Antibody Fv variants against Pathogenicity locus

The target, Pathogenicity locus: MRIPGVGKSIAHDLMNIGYHSVDDLKGEDPEEMYSKLCVFQGGHVDRCVLYVFRCAVYFSENEVHDPELLKWWNWKD

The starting Fv, with heavy (HC) and light (LC) chains each numbered sequentially: VH: QVQLQQWGAGLLKPSETLSLTCAVYGGFLGDNEWSWIRQPPGKGLEWIGEILASGTTRYNPSLKSRVTMSVDTSKNQFSLKVSSVTAADTAVYFCARTDWFSGAMDVWGKGTTVTVSS VL: QSVLTQPPSASGTPGQRVSISCSGSSSFSHHQSVWWYQQLPGTAPKLLIFDDDERPSGVPDRFSGSKSGTSASLAISGLRSEDEADYYCAAEDFSEEAVVFGTGTKVTVL

Predicted complex (target, then binder):
């Protein structure tokens, strides 16, 4: 799974909550993904992981990307 | 094969503005991200910031108030300015290519020594 | 201020295995990818490891990276005299939105 901002650790997190490919992210809700990860880990997850998830869903849903929207920090509240 | 060549003034007085330029050969500014890193004598590496070909920047918060980065896409170059320098800004300054996918600084310039006189 | 702490030095004789730790303050988590850079004396840094344990083309497999929790490690097996250098880990600090380099480790080959 090759997604900007998603290294091995976050890729493993995504697999643990049911996402095994870039295509699996299409149409998904990043807030729900974040909530699933918090439940899976049994506690708090750094909110910046939510921003990485927002970026990852955007990446999966588009064939042509705005380079600025591939930066996870541009997805914060 | 991408190569970076950097230059700028090496000797400054306190309060002056440091200005460095890095030229990209064998690639285009739009293909990756571009970073500046510095290393004071005998000390470790400090990330200064990064810039995209669009001009969008991200700066180290400890330096943000004094740092400006820019691009010149027509010359395939990017630049660093650090205002109001002091002796603490004495360092070797490196430019680097940052891979947009992995975030790795995988190509580095050879460095420019900048000395701020006391 | 976020810090990635490394031992200031490490040493070994040729053929030995040397390990360098990199540990983050509480502001770092297991979610951040770790990079490693080698800096030979008088030269610019060179990418050695990315994404915790990946080697770019041209880096020998006697260099290996690993990560567990907020701690990362670089191992050099079969230590050689040309490995005498400074080694830096790096990671994103999510809260500062910045790249942070580790404090650096000088490896000496005895």
């Amino acid at each position: 799974m090759r997604i900007p901002g998603v290294g091995k650790s976050i890729a493993h997190d995504l697999m643990n909550i049911g996402y095994h490919s870039v295509d699996d992210l299409k149409g998904e809700d990043p807030e729900e993904m974040y909530s699933k990860l918090c439940v899976f880990q049994g506690g708090h997850v750094d909110r910046c992981v939510l921003y990485v998830f927002r970026c990852a869903v955007y990446f999966s849903e588009n064939e042509v990307h705005d380079p600025e929207l591939l930066k996870w920090w541009n997805w914060k509240d | 094969q991408v190569q970076l060549q950097q230059w700028g003034a090496g000797l400054l007085k306190p309060s002056e503005t440091l200005s460095l330029t890095c030229a990209v050969y064998g690639g285009f500014l739009g293909d990756n991200e571009w970073s500046w890193i510095r290393q004071p004598p005998g000390k470790g590496l400090e990330w200064i910031g990064e810039i995209l070909a669009s001009g969008t920047t991200r700066y180290n918060p400890s330096l943000k108030s004094r740092v400006t980065m820019s691009v010149d896409t027509s010359k395939n170059q990017f630049s660093l300015k650090v205002s109001s320098v002091t002796a603490a800004d004495t360092a070797v300054y490196f430019c680097a290519r940052t891979d947009w996918f992995s975030g790795a600084m995988d190509v580095w310039g050879k460095g420019t020594t900048v000395t701020v006189s006391s | 201020q976020s810090v990635l702490t490394q031992p200031p030095s490490a040493s070994g004789t040729p053929g030995q295995r040397v390990s360098i730790s990199c540990s983050g303050s509480s502001s770092f988590s297991h979610h951040q990818s770790v990079w490693w850079y080698q800096q030979l004396p008088g030269t610019a840094p060179k990418l050695l490891i990315f994404d915790d344990d990946e080697r770019p083309s041209g880096v020998p497999d006697r260099f290996s990276g690993s990560k567990s929790g907020t701690s990362a490690s670089l191992a050099i097996s079969g230590l050689r005299s040309e490995d005498e250098a400074d080694y830096y880990c790096a990671a994103e600090d999510f809260s500062e939105e910045a790249v942070v380099f580790g404090t650096g480790t000088k490896v000496t080959v005895l």

Every structure and binding effect described here was computed rather than measured.

The first candidate, LC E54Q + LC F94N, gave a large predicted loss against the starting design. In CDR-L2, Glu54 had formed a salt bridge with target Lys8, while Phe94 in CDR-L3 had rested against target Cys48 and Trp72. The variant could not be placed reliably, so the cost may have come from losing the charge, the ring or both.

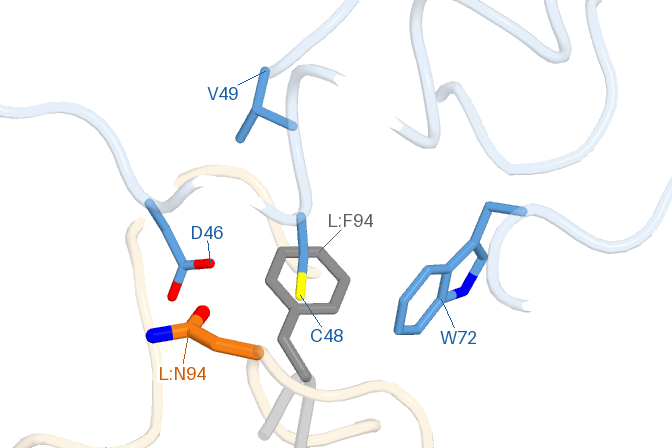
LC F94N laid onto the earlier pose, with the old side chain gray, the new one orange and target Asp46, Cys48, Val49 and Trp72 blue. Each close-up shows one of several predicted models, with close polar atoms joined by dashes; some don't hold up in repeat predictions, and the text doesn't count them.

HC W100V + LC F94W was predicted to strengthen binding greatly and became the incumbent. LC Trp94 kept the contacts with target Cys48 and Trp72 and extended to Ile10, Asp46 and Val49. In CDR-H3, the smaller Val100 retained target Leu70 but gave up Pro4. Fuller coverage of a mostly nonpolar patch by the indole is a plausible explanation, although neither substitution was tested alone.

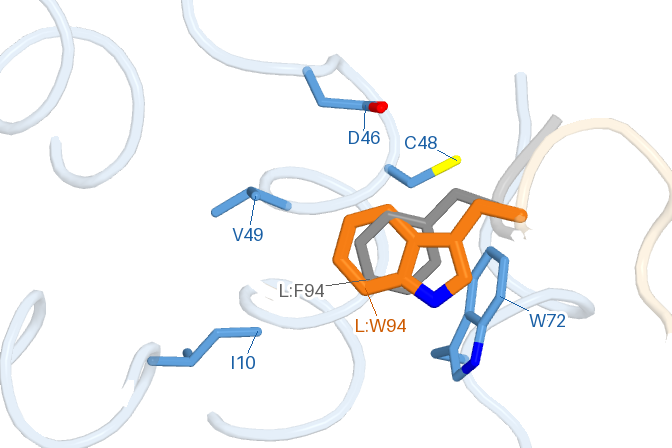
LC F94W with target Ile10, Asp46, Cys48, Val49 and Trp72.

With HC D99E, predicted binding was essentially unchanged, and the incumbent stayed. Asp99 in CDR-H3 had no persistent partner on the target, whereas the longer glutamate reached target Arg2. The new salt bridge may have repaid only the cost of desolvating and ordering two flexible side chains.

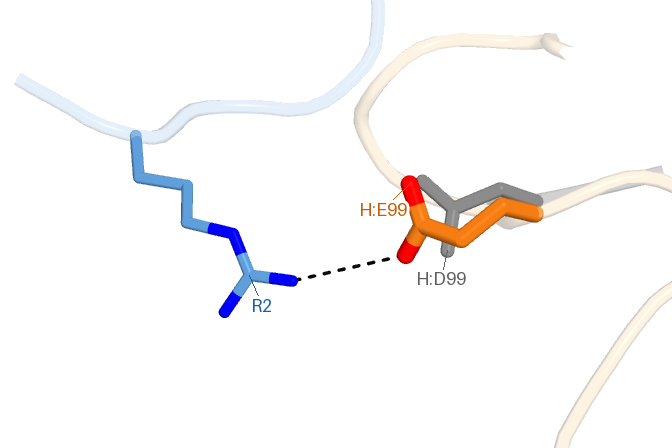
HC D99E beside target Arg2.

HC G103Y made no appreciable difference to predicted binding and was set aside. Where the CDR-H3 glycine had made no lasting contact, tyrosine lay against target Pro4, Gly5, Trp72 and Trp73 and hydrogen-bonded to the backbone of Gly5, Leu70 and Trp72. LC Trp94 lost target Ile10, but the contacts did not really explain why so much added surface brought no benefit.

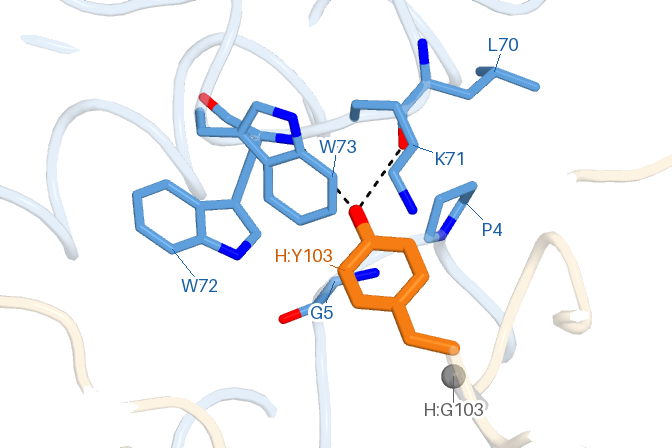
HC G103Y among target Pro4, Gly5 and Leu70 through Trp73.

The calculation strongly disfavored LC E92Y + LC W94M. In the incumbent, LC Glu92 had touched and hydrogen-bonded to target Trp72, which LC Trp94 also contacted. No trustworthy pose emerged for the variant. Disturbing both CDR-L3 partners of that tryptophan was probably costly, though their shares could not be separated.

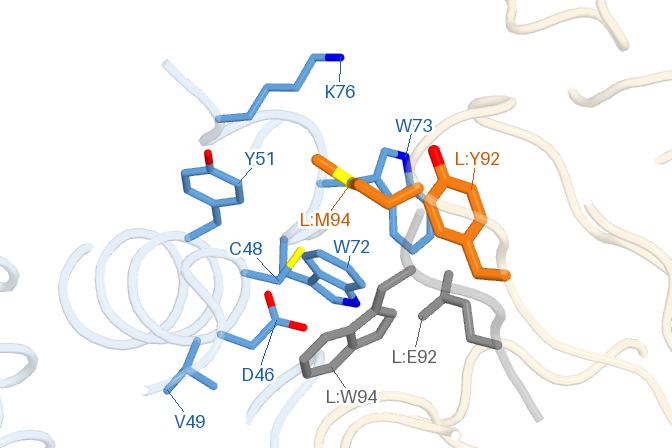
LC E92Y + LC W94M near target Cys48, Val49, Tyr51, Trp72 and Trp73.

HC E33Y was expected to hurt binding. Glu33 in CDR-H1 had lain along target Lys71 and paired with its charge; tyrosine preserved the contact but not the salt bridge. A bulky ring apparently offered the lysine no adequate polar partner in exchange.

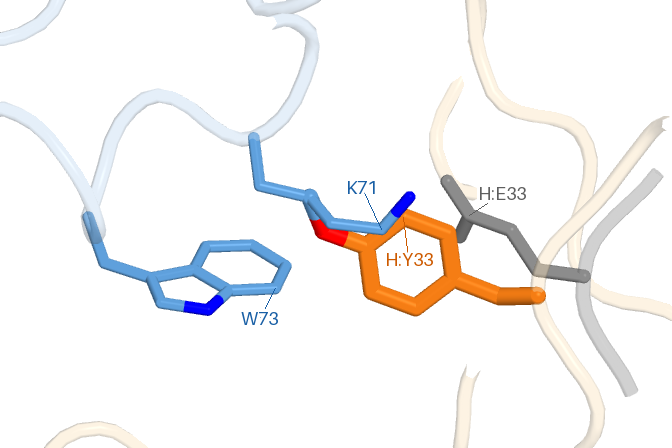
HC E33Y with target Lys71 and Trp73.

Predicted binding was reduced by LC D51L. This CDR-L2 aspartate had fitted against target Gly7 and Lys8 and hydrogen-bonded to the Lys8 backbone, while leucine only grazed them. HC Phe101 also lost target Arg2 and Ile3. Exposed backbone likely suited a small polar neighbor better than a branched hydrocarbon.

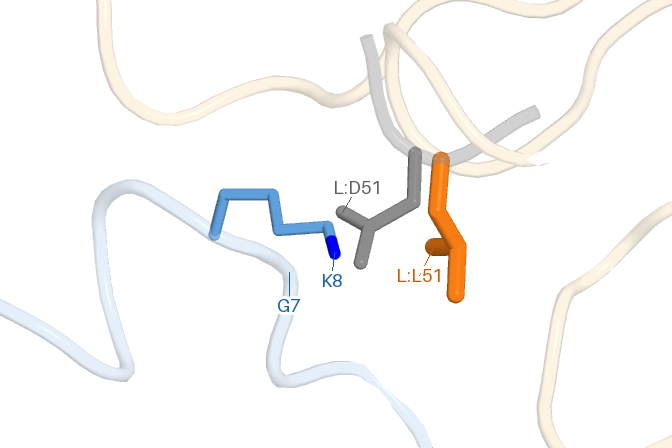
LC D51L next to target Gly7 and Lys8.

LC H30L + LC S33P produced a large predicted loss. The contacts of these CDR-L1 residues did not account for it: position 30 kept its backbone hydrogen bond to target Ser9, and position 33 still just brushed target Gly7. Proline might have strained the loop, but the histidine replacement could also have contributed.

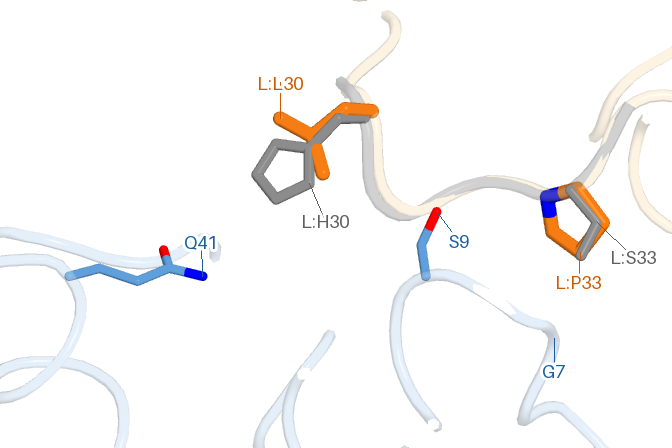
LC H30L + LC S33P with target Gly7, Ser9 and Gln41.

LC H31R improved predicted binding and was carried forward. Histidine in this CDR-L1 position had contacted target Ile10 and Val49 and hydrogen-bonded to Asp13. Arginine let go of Val49 but kept Ile10, formed a salt bridge with Asp13 and added a hydrogen bond to target Gln41. Its long aliphatic stem and charged tip seemed well matched to a nonpolar surface bordered by an acid.

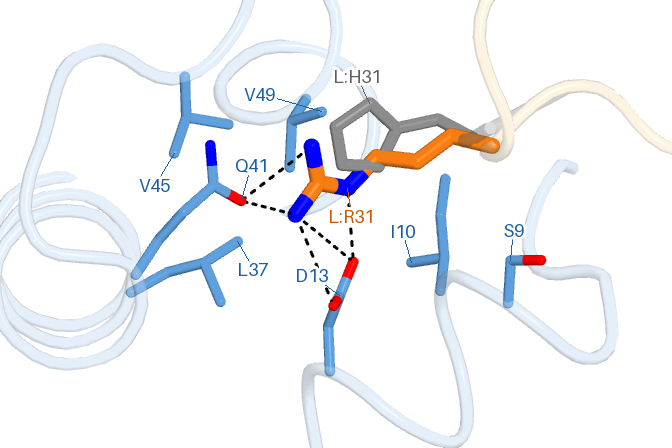
LC H31R among target Ile10, Asp13, Gln41 and Val49.

LC S33G was predicted to weaken binding sharply. The serine's marginal contact with target Gly7 disappeared, as did the hydrogen bonds to target Ser9 from the LC His30 backbone and LC framework Lys67. Serine may therefore have supported the shape of CDR-L1, a reading that also fits the earlier proline-containing candidate.

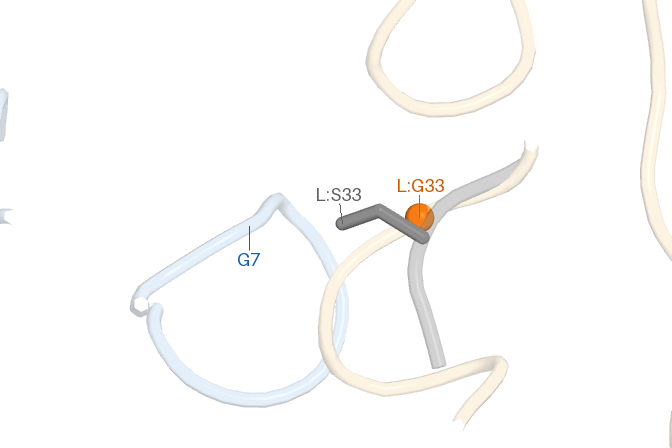
LC S33G beside target Gly7.

For HC F101L + LC R31H, the predicted loss was large. Phe101 in CDR-H3 had spanned target Arg2, Ile3, Pro4 and Phe59, of which leucine reached only Pro4. LC His31 touched target Ile10 and Val49 but lacked arginine's links to Asp13 and Gln41. The reversion presumably surrendered the earlier gain, and the poorer HC packing probably added to the cost.

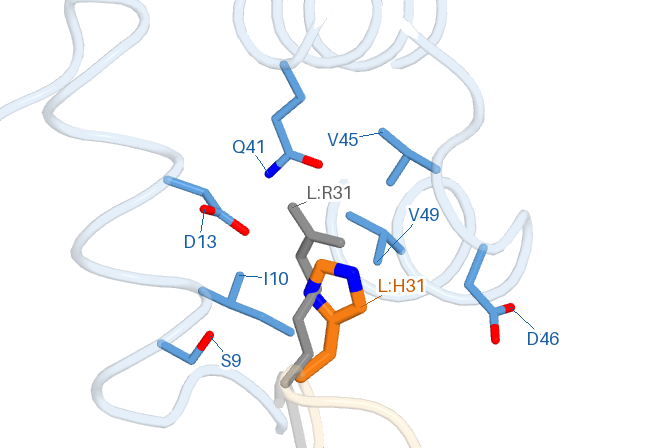
LC R31H with target Ile10, Asp13, Gln41 and Val49.

HC E33S + LC E97A was favored by the calculation and became the incumbent. HC Ser33 hydrogen-bonded to target Lys71, while HC Glu50 took over the salt bridge and HC Leu52 settled against the same lysine. In CDR-L3, Ala97 gave up a salt bridge to target Lys76 and most of the contact with Trp73. Unlike tyrosine, serine may have satisfied Lys71 while leaving room for other partners, but neither substitution could be credited individually.

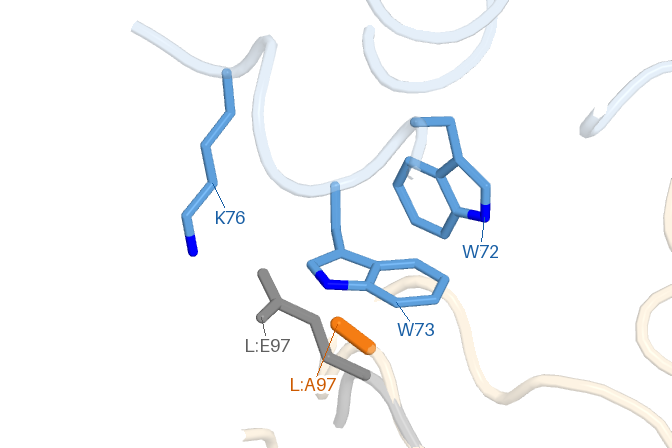
LC E97A near target Trp72, Trp73 and Lys76.

LC F50Y left predicted binding about where it was and was not kept. The framework phenylalanine had only skimmed target Arg2, and tyrosine made no sustained contact, consistent with a position at the edge of the interface.

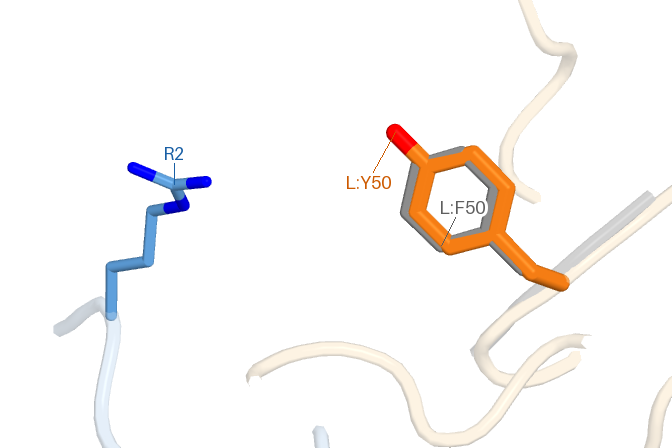
LC F50Y beside target Arg2.

The calculation was indifferent to HC S54R, so serine remained. In CDR-H2, Ser54 had hydrogen-bonded to target Glu68. Arginine still touched Glu68 but formed a salt bridge with target Asp66 instead, and LC Asp51 lost its packing against target Lys8. One polar interaction appeared to have been traded for another of similar worth.

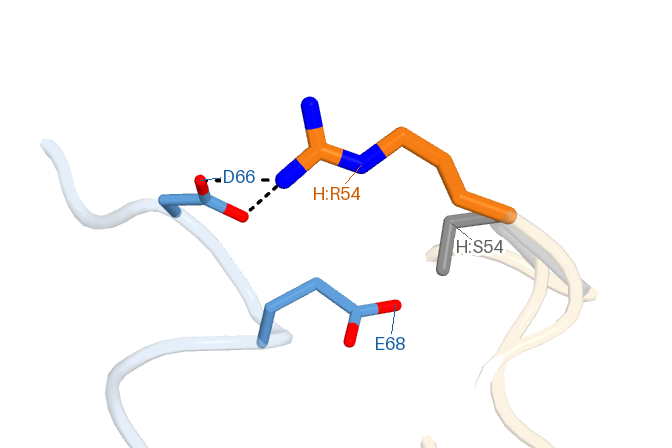
HC S54R with target Asp66 and Glu68.

HC A53Q + HC F101V brought a predicted loss. Neither residue at HC position 53 engaged the target consistently. HC Val101 kept target Arg2 but lost Ile3, Pro4 and Phe59, and LC packing around target Lys8 thinned. The missing ring was the likelier cause, although here, as with leucine, a second substitution accompanied it.

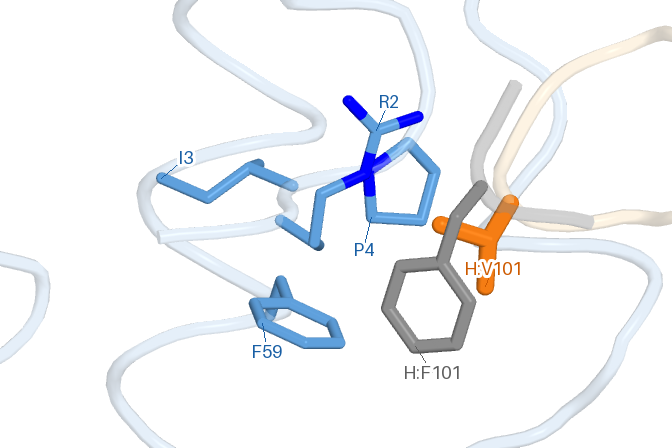
HC F101V among target Arg2, Ile3, Pro4 and Phe59.

With LC R31D, predicted binding was greatly reduced. Aspartate still touched target Ile10, but it lost the hydrogen bond to Gln41 and put a negative charge beside Asp13, where arginine had made a salt bridge. The ranking of arginine over histidine over aspartate suggested that charge complementarity governed this position.

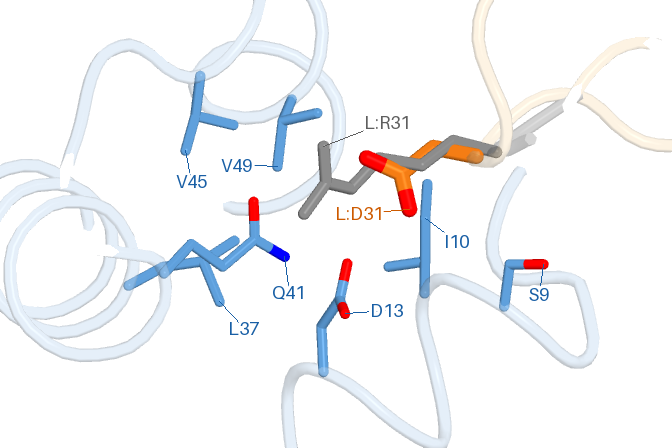
LC R31D near target Ile10, Asp13 and Gln41.

HC G103Y, made this time on the current incumbent, gave a predicted gain and was kept. In place of a glycine with no stable contact, tyrosine nestled against target Pro4, Gly5, Lys71, Trp72 and Trp73 and hydrogen-bonded to the backbone of Leu70 and Trp72. As in the earlier attempt, HC Phe101 gained a main-chain hydrogen bond with target Gly5; this time HC Val100 lost target Leu70. The incumbent had meanwhile acquired LC H31R + HC E33S + LC E97A, and the tyrosine's contact with Lys71 was new. The rearrangement around that lysine may thus have let the ring contribute more.

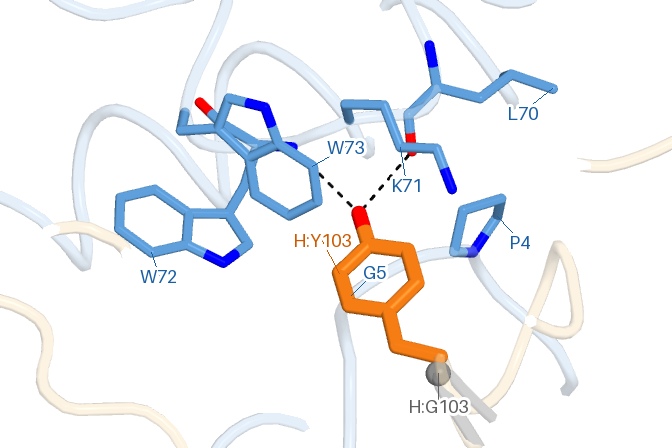
HC G103Y with target Pro4, Gly5 and Leu70 through Trp73.

HC R58K was about neutral in the calculation and was not adopted. Arg58 in CDR-H2 had leaned on target Trp73, whereas lysine held no regular contact, and LC Ala97 came against target Trp72. Either the arginine contributed little or the new contact compensated.

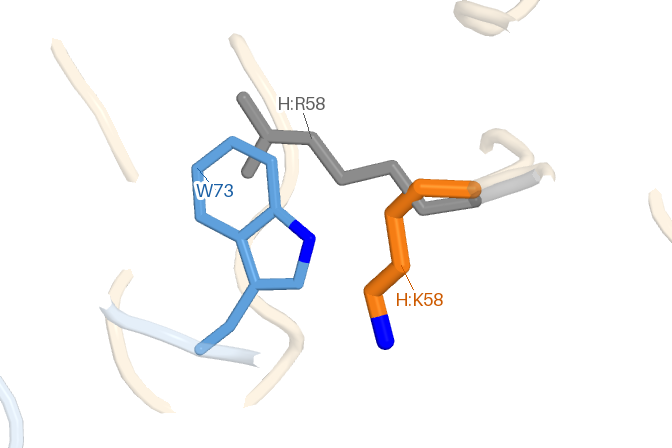
HC R58K beside target Trp73.

The best design overall carried HC E33S + W100V + G103Y and LC H31R + F94W + E97A. Its predicted binding was greatly improved over the start, and its interface was modelled with confidence.

Its sequence: VH: QVQLQQWGAGLLKPSETLSLTCAVYGGFLGDNSWSWIRQPPGKGLEWIGEILASGTTRYNPSLKSRVTMSVDTSKNQFSLKVSSVTAADTAVYFCARTDVFSYAMDVWGKGTTVTVSS VL: QSVLTQPPSASGTPGQRVSISCSGSSSFSHRQSVWWYQQLPGTAPKLLIFDDDERPSGVPDRFSGSKSGTSASLAISGLRSEDEADYYCAAEDWSEAAVVFGTGTKVTVL

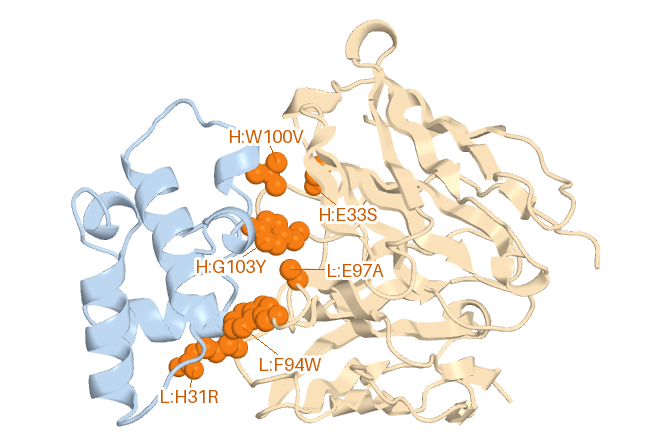
The whole final complex, with the target pale blue, the binder pale orange and side chains that differ from the start as orange spheres.

Taken together, the predictions favored aromatic side chains at three sites: tryptophan at LC 94 against target Cys48, Val49 and Trp72; phenylalanine at HC 101 across target Arg2, Ile3, Pro4 and Phe59; and tyrosine at HC 103, able to pack between target Pro4 and Trp73 while bonding to backbone. The first two preferences rested on paired substitutions, and the third depended on the rest of the binder.

Around these rings, the calculation favored complementary polar groups, most clearly arginine at LC 31 facing target Asp13 and Gln41. The best design met target Lys71 with a small HC Ser33 and an acidic HC Glu50, and target Lys8 with LC Asp53 and Glu54. It also kept hydrogen bonds from LC Glu92 to target Trp72 and from HC Ser54 and Thr56 to target Glu68.

The predictions argued against an acid at LC 31, leucine in place of LC Asp51, tyrosine at HC 33 and, less directly, smaller nonaromatic residues at LC 94 or HC 101. They also favored leaving LC Ser33 alone, however little it touched the target, while extra salt bridges to target Arg2 or Asp66 brought no predicted gain.